Fitting a nanobody to an Lcl C-terminal domain

How can a binder grip a surface where aromatic rings lie among asparagines and an acidic side chain? The rings offer nonpolar packing, but the polar groups beside them need new partners if they are taken away from water. This is the problem posed by a patch of strands and loops on the Lcl C-terminal domain-containing protein from uncultured Sulfurovum sp.

The target sequence is: MIGMSSFINASSFSRANGVVNDSSTNLEWQDDYTDNNNMIKETTWENAIDYCETLTLDTKNDWRLPNLNELTSLVDDTKHNPSLNSLFENTNSNNYWSSTSPSDTNEDAWIVNFYYGFQDGNDKSFNSYVRCVRAGQ

The starting nanobody is: QVQLVESGGGLVRPGGSLRLSCAASGSIDGFFKMGWYRQAPGKQRELVARIFIGGNIDYADSVKGRFTISRDNAKNAVYLQMNSLKPEDTAVYYCNAKDPGLGSQTYWGQGTQVTVSS

Modelled complex:
Amino acid sequence: MIGMSSFINASSFSRANGVVNDSSTNLEWQDDYTDNNNMIKETTWENAIDYCETLTLDTKNDWRLPNLNELTSLVDDTKHNPSLNSLFENTNSNNYWSSTSPSDTNEDAWIVNFYYGFQDGNDKSFNSYVRCVRAGQ
Amino acid sequence: QVQLVESGGGLVRPGGSLRLSCAASGSIDGFFKMGWYRQAPGKQRELVARIFIGGNIDYADSVKGRFTISRDNAKNAVYLQMNSLKPEDTAVYYCNAKDPGLGSQTYWGQGTQVTVSS
Repeated sequence: MIGMSSFINASSFSRANGVVNDSSTNLEWQDDYTDNNNMIKETTWENAIDYCETLTLDTKNDWRLPNLNELTSLVDDTKHNPSLNSLFENTNSNNYWSSTSPSDTNEDAWIVNFYYGFQDGNDKSFNSYVRCVRAGQ
Repeated sequence: QVQLVESGGGLVRPGGSLRLSCAASGSIDGFFKMGWYRQAPGKQRELVARIFIGGNIDYADSVKGRFTISRDNAKNAVYLQMNSLKPEDTAVYYCNAKDPGLGSQTYWGQGTQVTVSS
């Protein structure tokens, strides 16, 4: 078989059918928002959970809100504004919800801000952006 | 070492407008978030509005549609435009900012009084 993969650290991402595959983590990421008027979904934390769980994309229906570790794995610390691989076509440098809550409060959930890739807690009643994830293969 | 100084407070009648300014002693172009909080006598300090690096904005429900937060990196300033002011908006307004660096620091201003009264 082919040496079609070059250096894995240099190019673990590929994009097809509105989905970005990351072979280094074996995760697939939503990159199609035609279901939301071609705008990245922005909503409250509970609605973000529901949005991903009801999403059908690339004939798949097992999408979910990423946990903090998965979402942080998208951060490219060699870039900023956004700190995200350029294969993504739907991008902004804003706050994105994770499914992880801080251990000391159930009123907050962790976000990743993709300007620099910083983590913070945010009140679940505020709006943040959503990028759904699923396991690859 | 960043200092934040609020200005623009004052006395205004119900339905009036004020614009608060928060001047930073250094560059705000990297601050993870900046915001406005307020504290009325005998009450806890509450979020009014905040803006994150990248542009996300949160508003308290009580001020949505009436207040607008903005930032100007060239002037190292954050603003709060307050329209349709009500007596319940009476409070000391504080600017704050969070440093994106290692050991993340939160900076607070000294506050500016806003009084809405006939």

All structures and outcomes here are computed predictions, and no binding has been measured. Numbering runs sequentially along each chain and follows no antibody scheme.

In the starting model, binder K33 and K98 form salt bridges with target D120, while binder F32 and P100 rest on target F118. CDR2 spreads across the target's asparagines and tyrosines, and binder L47 and D58 lie against target F126. Each trial modifies the baseline, meaning the best design so far.

What happens with K33->E in CDR1, together with R50->Q and Y59->W in CDR2? The variant underperforms in silico. In the baseline, K33 pairs with target D120, R50 hydrogen bonds to target N122, and Y59 grazes target F126. The variant cannot be placed reliably. Repulsion between the new glutamate and D120 is plausible, but the three effects cannot be separated.

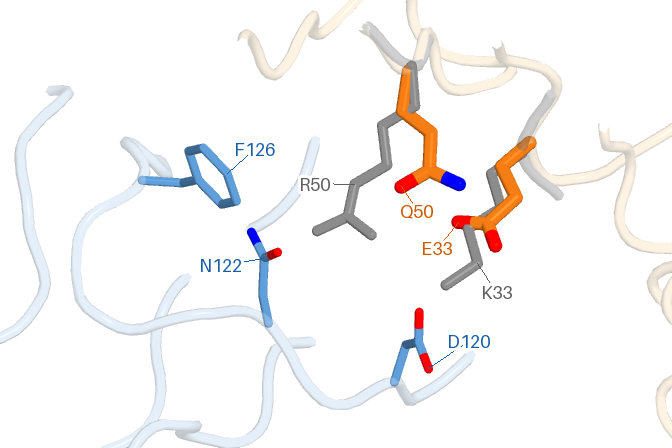
K33->E and R50->Q are overlaid on the baseline pose near target D120, N122 and F126, with old side chains gray, new ones orange and target residues blue. Here and below, any dashes link polar atoms that lie close in one sampled model; the text counts only contacts that most of the models share.

How do F32->R, F52->I and G55->Y fare? They are computed to be unfavorable. The binder gives up one ring that lies on target N113, F118 and D120 and another on target N95, while adding bulk where glycine skims target N94. Lost aromatic packing may matter, although no dependable pose emerges to confirm it.

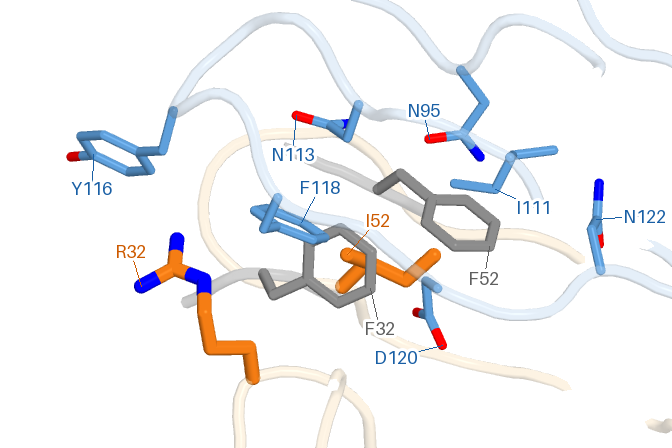
F32->R and F52->I are shown with target N95, N113, F118 and D120.

What of F32->T, K33->S and I53->F? This set is inferior by the score. It removes the ring on target F118 and one charged partner of target D120. It also enlarges binder I53, which sits against target Y115 and Y116 and hydrogen bonds through its backbone to target N113. The new arrangement is uncertain, and any of these changes could be responsible.

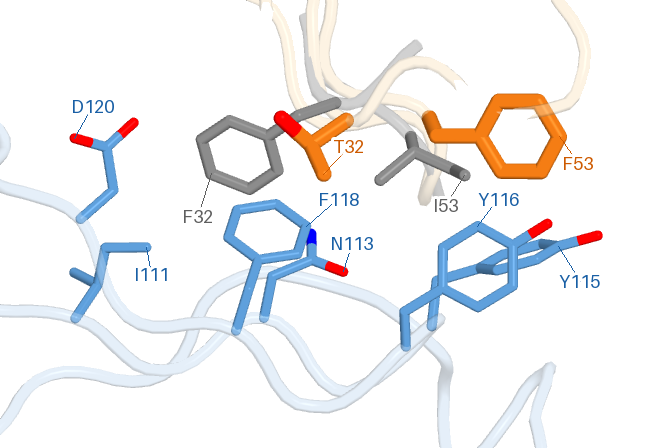
F32->T and I53->F appear beside target N113, Y115, Y116 and F118.

Does the interface accept F32->P, I53->L and N56->Y? The combination is predicted to be deleterious. Binder N56 lies against target N94 and N95 and hydrogen bonds to the N95 backbone, a bond that a much longer tyrosine would struggle to reproduce. Proline also restricts the CDR1 backbone. Both explanations are tentative, since the variant has no trustworthy pose.

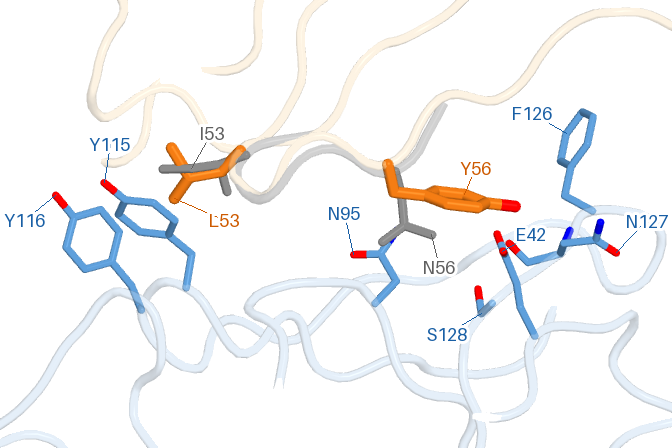
N56->Y and I53->L are overlaid on the baseline pose near target N95, Y115, Y116 and F126.

What follows from F52->Y, G54->P and D58->T, all in CDR2? The design underperforms in silico. The original residues meet the target at N95, lightly around S93, N94 and Y115, and at F126, respectively. Their replacements cannot be located with confidence. Glycine permits backbone shapes that proline forbids, so a distorted loop is one possibility.

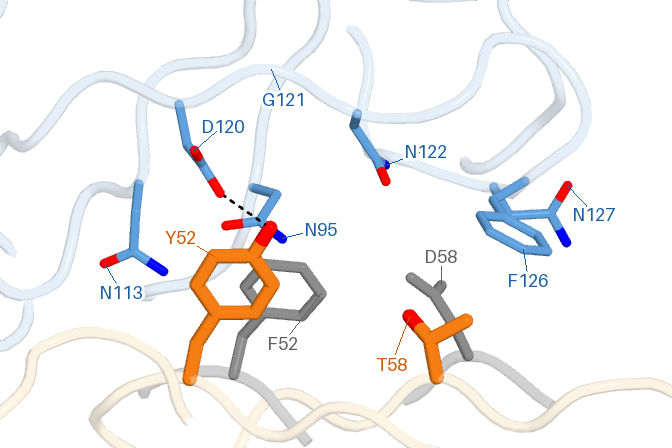
F52->Y and D58->T are shown with target N95, D120, N122 and F126.

How does CDR2 respond to I53->V, G54->I and N56->D? These mutations are computed to be unfavorable. They trim the side chain on target Y115 and Y116, add a branched one close to target N94, and remove the amide that can donate a hydrogen bond to the target N95 backbone. Each could contribute, and the resulting contacts are unresolved.

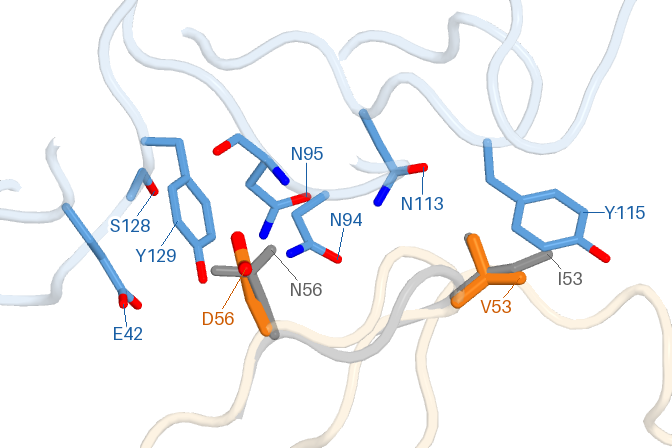
N56->D and I53->V are overlaid on the baseline pose near target N94, N95, N113 and Y115.

What does I53->H do alone? It is inferior by the score, and the binder's placement becomes uncertain. Isoleucine offers target Y115 and Y116 a compact hydrocarbon surface, for which a flat, polar imidazole is probably a poor substitute. The starting design is still the baseline.

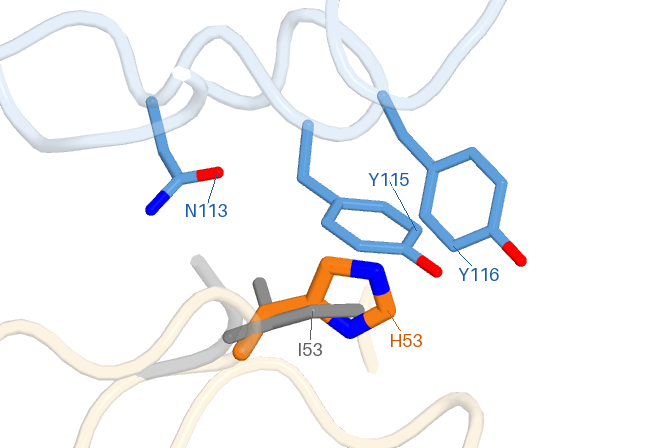
I53->H is overlaid on the baseline pose beside target N113, Y115 and Y116.

And F32->Q alone? This mutation is predicted to be beneficial and enters the baseline. Glutamine keeps the contact with target F118 but gives up those with target N113 and D120. Binder I53 now reaches F118, while binder P100 leaves it. A flexible amide may suit this partly polar spot better than a phenyl ring, perhaps letting CDR2 settle differently.

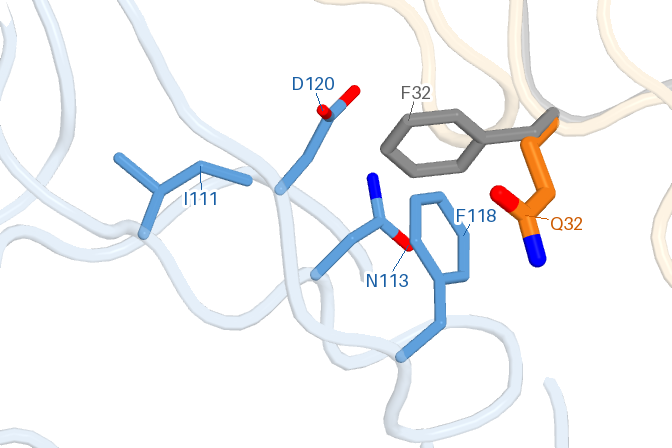
F32->Q is shown with target I111, N113, F118 and D120.

What comes of adding G30->R, F52->W and G55->P? The variant outperforms the baseline in silico by a wide margin, and all three mutations carry forward. Where phenylalanine meets only target N95, tryptophan also covers target I111, F118, D120 and N122. Binder R30 has no lasting contact, and P55, like the glycine before it, only brushes target N94.

Elsewhere, binder D29 gains a backbone hydrogen bond to target Y116, and binder D58 gains a hydrogen bond to target N122. Binder I53 loses its bond to target N113 and its packing against Y116. The broad indole lying across the strands is an attractive explanation, but the trial does not isolate it from possible changes in loop shape.

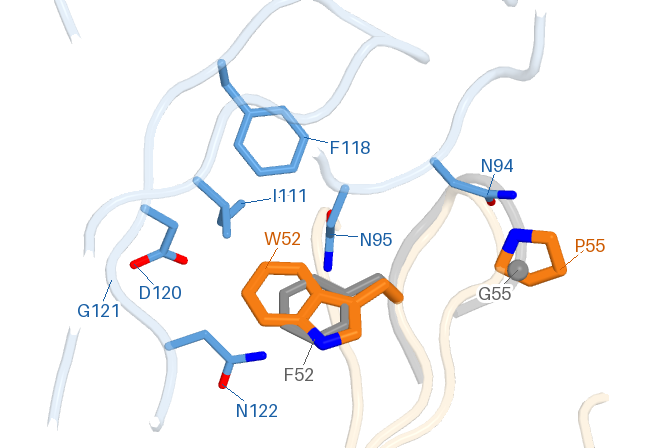
F52->W and G55->P appear with target N94, N95, I111, F118, D120 and N122.

Does shortening a side chain by one methylene, with Q32->N, matter? The change is computed to be unfavorable. Both amides lie against target F118, so the contacts do not explain the difference.

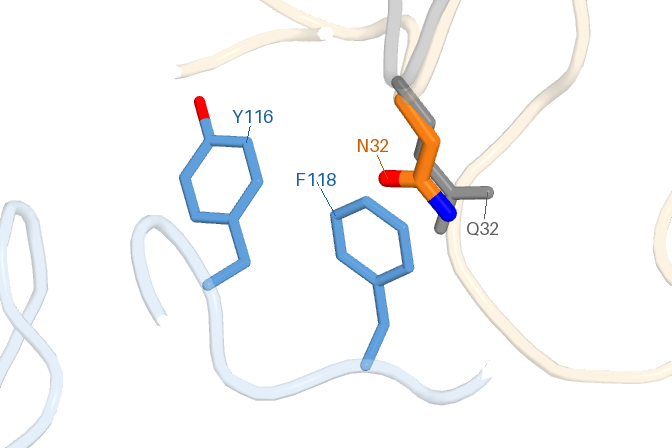
Q32->N is shown beside target Y116 and F118.

What is the effect of G54->P by itself? It is predicted to be strongly deleterious. The glycine just touches target S93, N94, N113 and Y115, whereas the proline variant finds no convincing pose. This part of CDR2 probably needs glycine's small size or backbone freedom, especially with P55 next door.

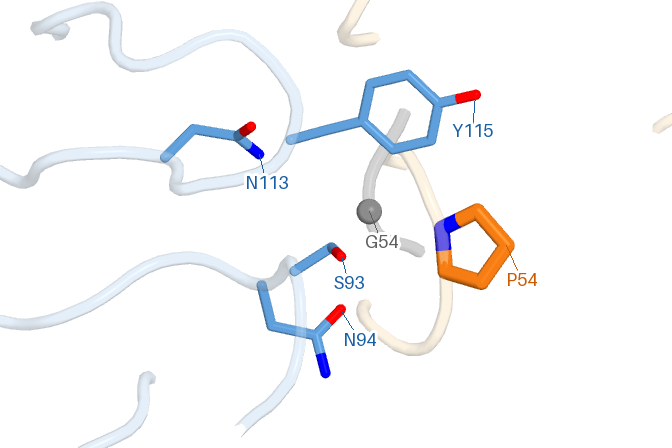
G54->P is overlaid on the baseline pose near target S93, N94, N113 and Y115.

How do D29->E, Y59->V and G103->N, one in each CDR, compare with the baseline? The variant is superior by the score and becomes the new baseline. E29 keeps the backbone hydrogen bond to target Y116, V59 grazes target F126 as tyrosine does, and binder position 103 still lacks a stable partner. The contacts leave this gain unexplained.

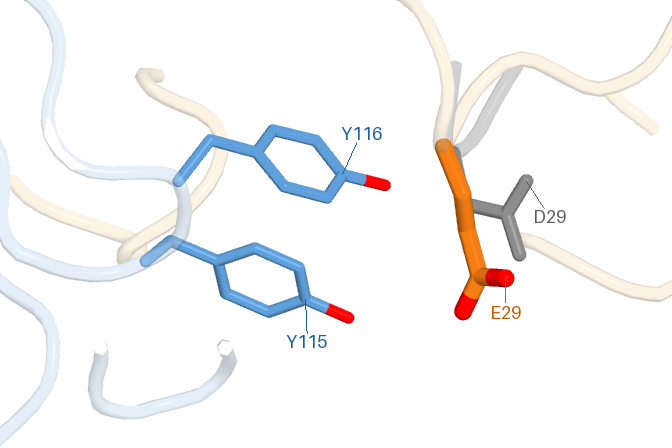
D29->E is shown with target Y115 and Y116.

What if CDR2 takes on a ring, with G54->F? The design underperforms severely in silico. Glycine's light contact with target S93, N94, N113 and Y115 gives way to an unreliable pose. Phenylalanine lacks proline's locked backbone, so rigidity alone cannot account for both results. Limited room, or a turn that only glycine adopts easily, would fit both.

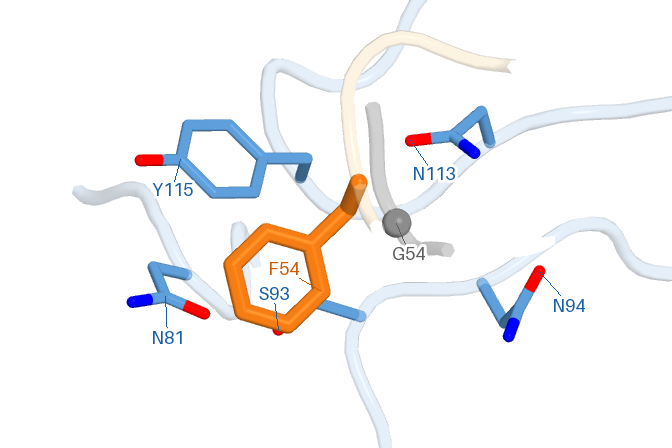
G54->F appears among target N81, S93, N94, N113 and Y115.

How does CDR1 take E29->D, F31->L and Q32->N? Together they are computed to be unfavorable. Binder position 29 loses its backbone hydrogen bond to target Y116, position 31 has no lasting target contact before or after, and N32 stays against target F118. Binder I53 regains its backbone bond to target N113, apparently without making up the difference. Since Q32->N is unfavorable alone, it may share responsibility with the lost Y116 bond.

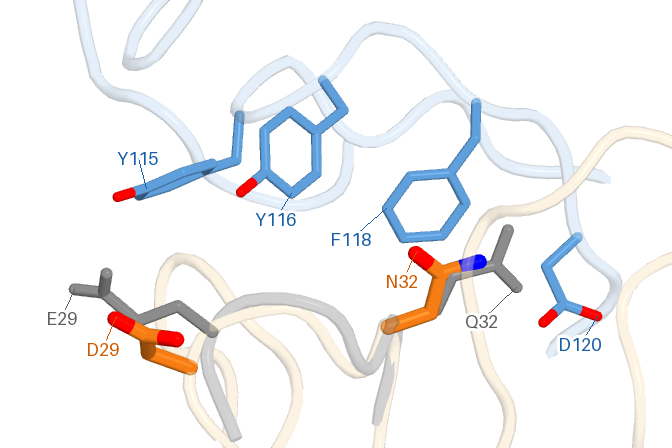
Q32->N and E29->D are shown with target Y115, Y116, F118 and D120.

Where do G54->D, D58->N and K98->Y lead? The result is far inferior by the score. Besides replacing the glycine, the trial neutralizes a binder residue that bonds to target N122 and rests on target F126, and removes the CDR3 salt bridge to target D120. No clear pose remains. Position 54 is a likely contributor, though the altered charges may add to the cost.

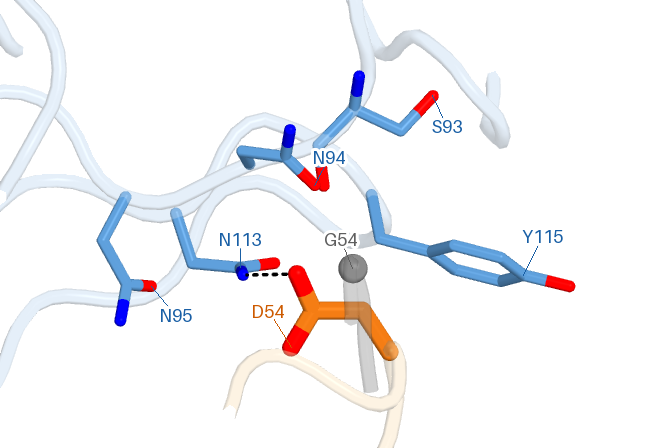
G54->D is shown with target S93, N94, N95, N113 and Y115.

What about G54->T, P55->Q and V59->K? This combination is predicted to be highly deleterious. Threonine presses against target S93, N94 and Y115, which glycine only skims, and hydrogen bonds to N94. Binder Q55 loses proline's light touch on N94, while K59 grazes target F126 just as valine does.

Binder Q32 also gains a hydrogen bond to target D120, but three other contacts disappear: the bond from binder E29 to target Y116, the packing of binder W52 on target N122, and the bond from binder N56 to the target N95 backbone. A side chain at position 54 may shift the loop, perhaps helped by the loss of proline, so that new local contacts come at the expense of the wider fit.

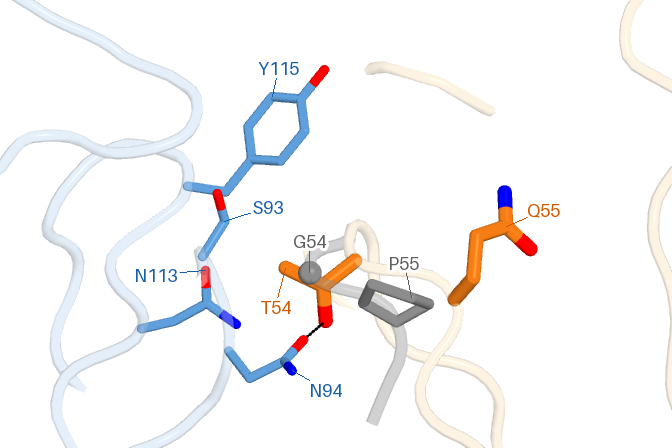
G54->T and P55->Q appear beside target S93, N94, N113 and Y115.

What happens when E29->D and Q32->N are paired with L102->S in CDR3? The set is predicted to be roughly neutral, and the baseline stays as it is. D29 keeps the backbone bond to target Y116, N32 remains on target F118, and neither residue at binder position 102 holds a target contact. Binder I53 again recovers its bond to target N113. Keeping the Y116 bond may be why this variant holds level while the one with F31->L does not, though neither third mutation is tested alone.

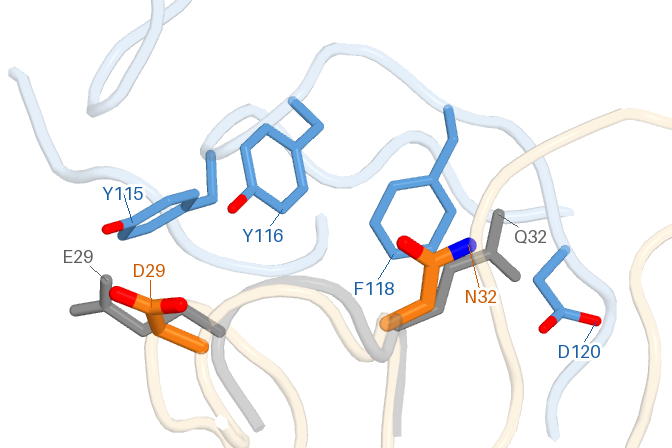
Q32->N and E29->D appear near target Y115, Y116, F118 and D120.

How does the binder fare with E29->D, I53->W and D58->M? It underperforms greatly in silico and cannot be positioned with confidence. In the baseline, E29 bonds to target Y116, I53 fits against target Y115 and F118, and D58 bonds to target N122 while resting on F126. Tryptophan may be too bulky at position 53, and methionine cannot replace the carboxylate's hydrogen bond. These are likelier causes than aspartate at position 29, which earlier baselines also carry.

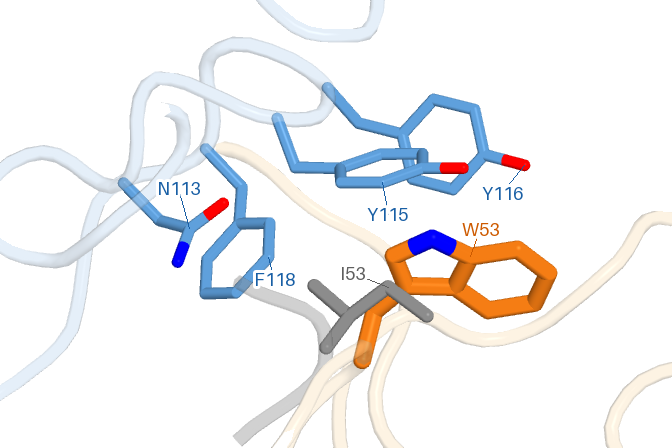
I53->W is shown with target N113, Y115, Y116 and F118.

The best design overall carries D29->E, G30->R, F32->Q, F52->W, G55->P, Y59->V and G103->N. It is far superior to the starting nanobody by the score, and its interface is predicted with confidence.

Its sequence is: QVQLVESGGGLVRPGGSLRLSCAASGSIERFQKMGWYRQAPGKQRELVARIWIGPNIDVADSVKGRFTISRDNAKNAVYLQMNSLKPEDTAVYYCNAKDPGLNSQTYWGQGTQVTVSS

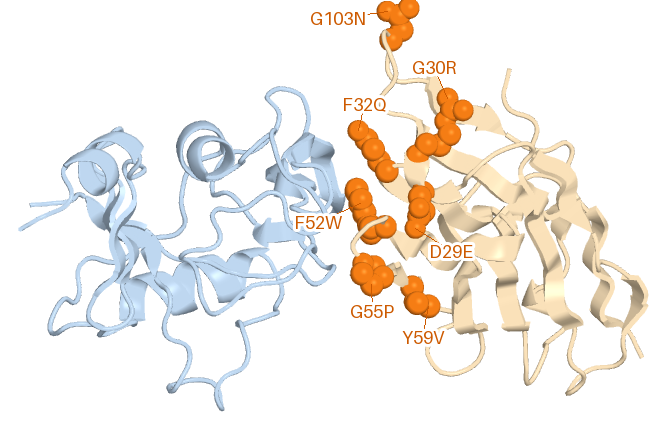
The whole final complex is shown with the target pale blue, the binder pale orange and the side chains that differ from the start as orange spheres.

What, then, does this target want from a binder? The predictions favor a broad aromatic side chain surrounded by polar partners. Binder W52 spans target N95, I111, F118, D120 and N122, although its benefit is seen only together with R30 and P55. Beside it, a compact hydrophobic I53 meets target Y115 and F118. At binder position 32, also on F118, glutamine is preferred to both phenylalanine and asparagine.

Around this center, the favored design keeps positive K33 and K98 on target D120, and hydrogen bonds from R50 and D58 to target N122. Binder L47 and D58 cover target F126, the small amide of binder N56 bonds to the target N95 backbone, and the backbone of binder E29 bonds to target Y116. Support for these positions comes from modelled contacts and combined mutations, so their separate worth is uncertain.

The predictions argue most clearly for keeping glycine at binder position 54, since every variant that replaces it falls behind. They also disfavor rings at position 53 and, less directly, removing the lysines that face target D120. An added contact is no guarantee of a better predicted design when established hydrogen bonds and packing are lost along with it.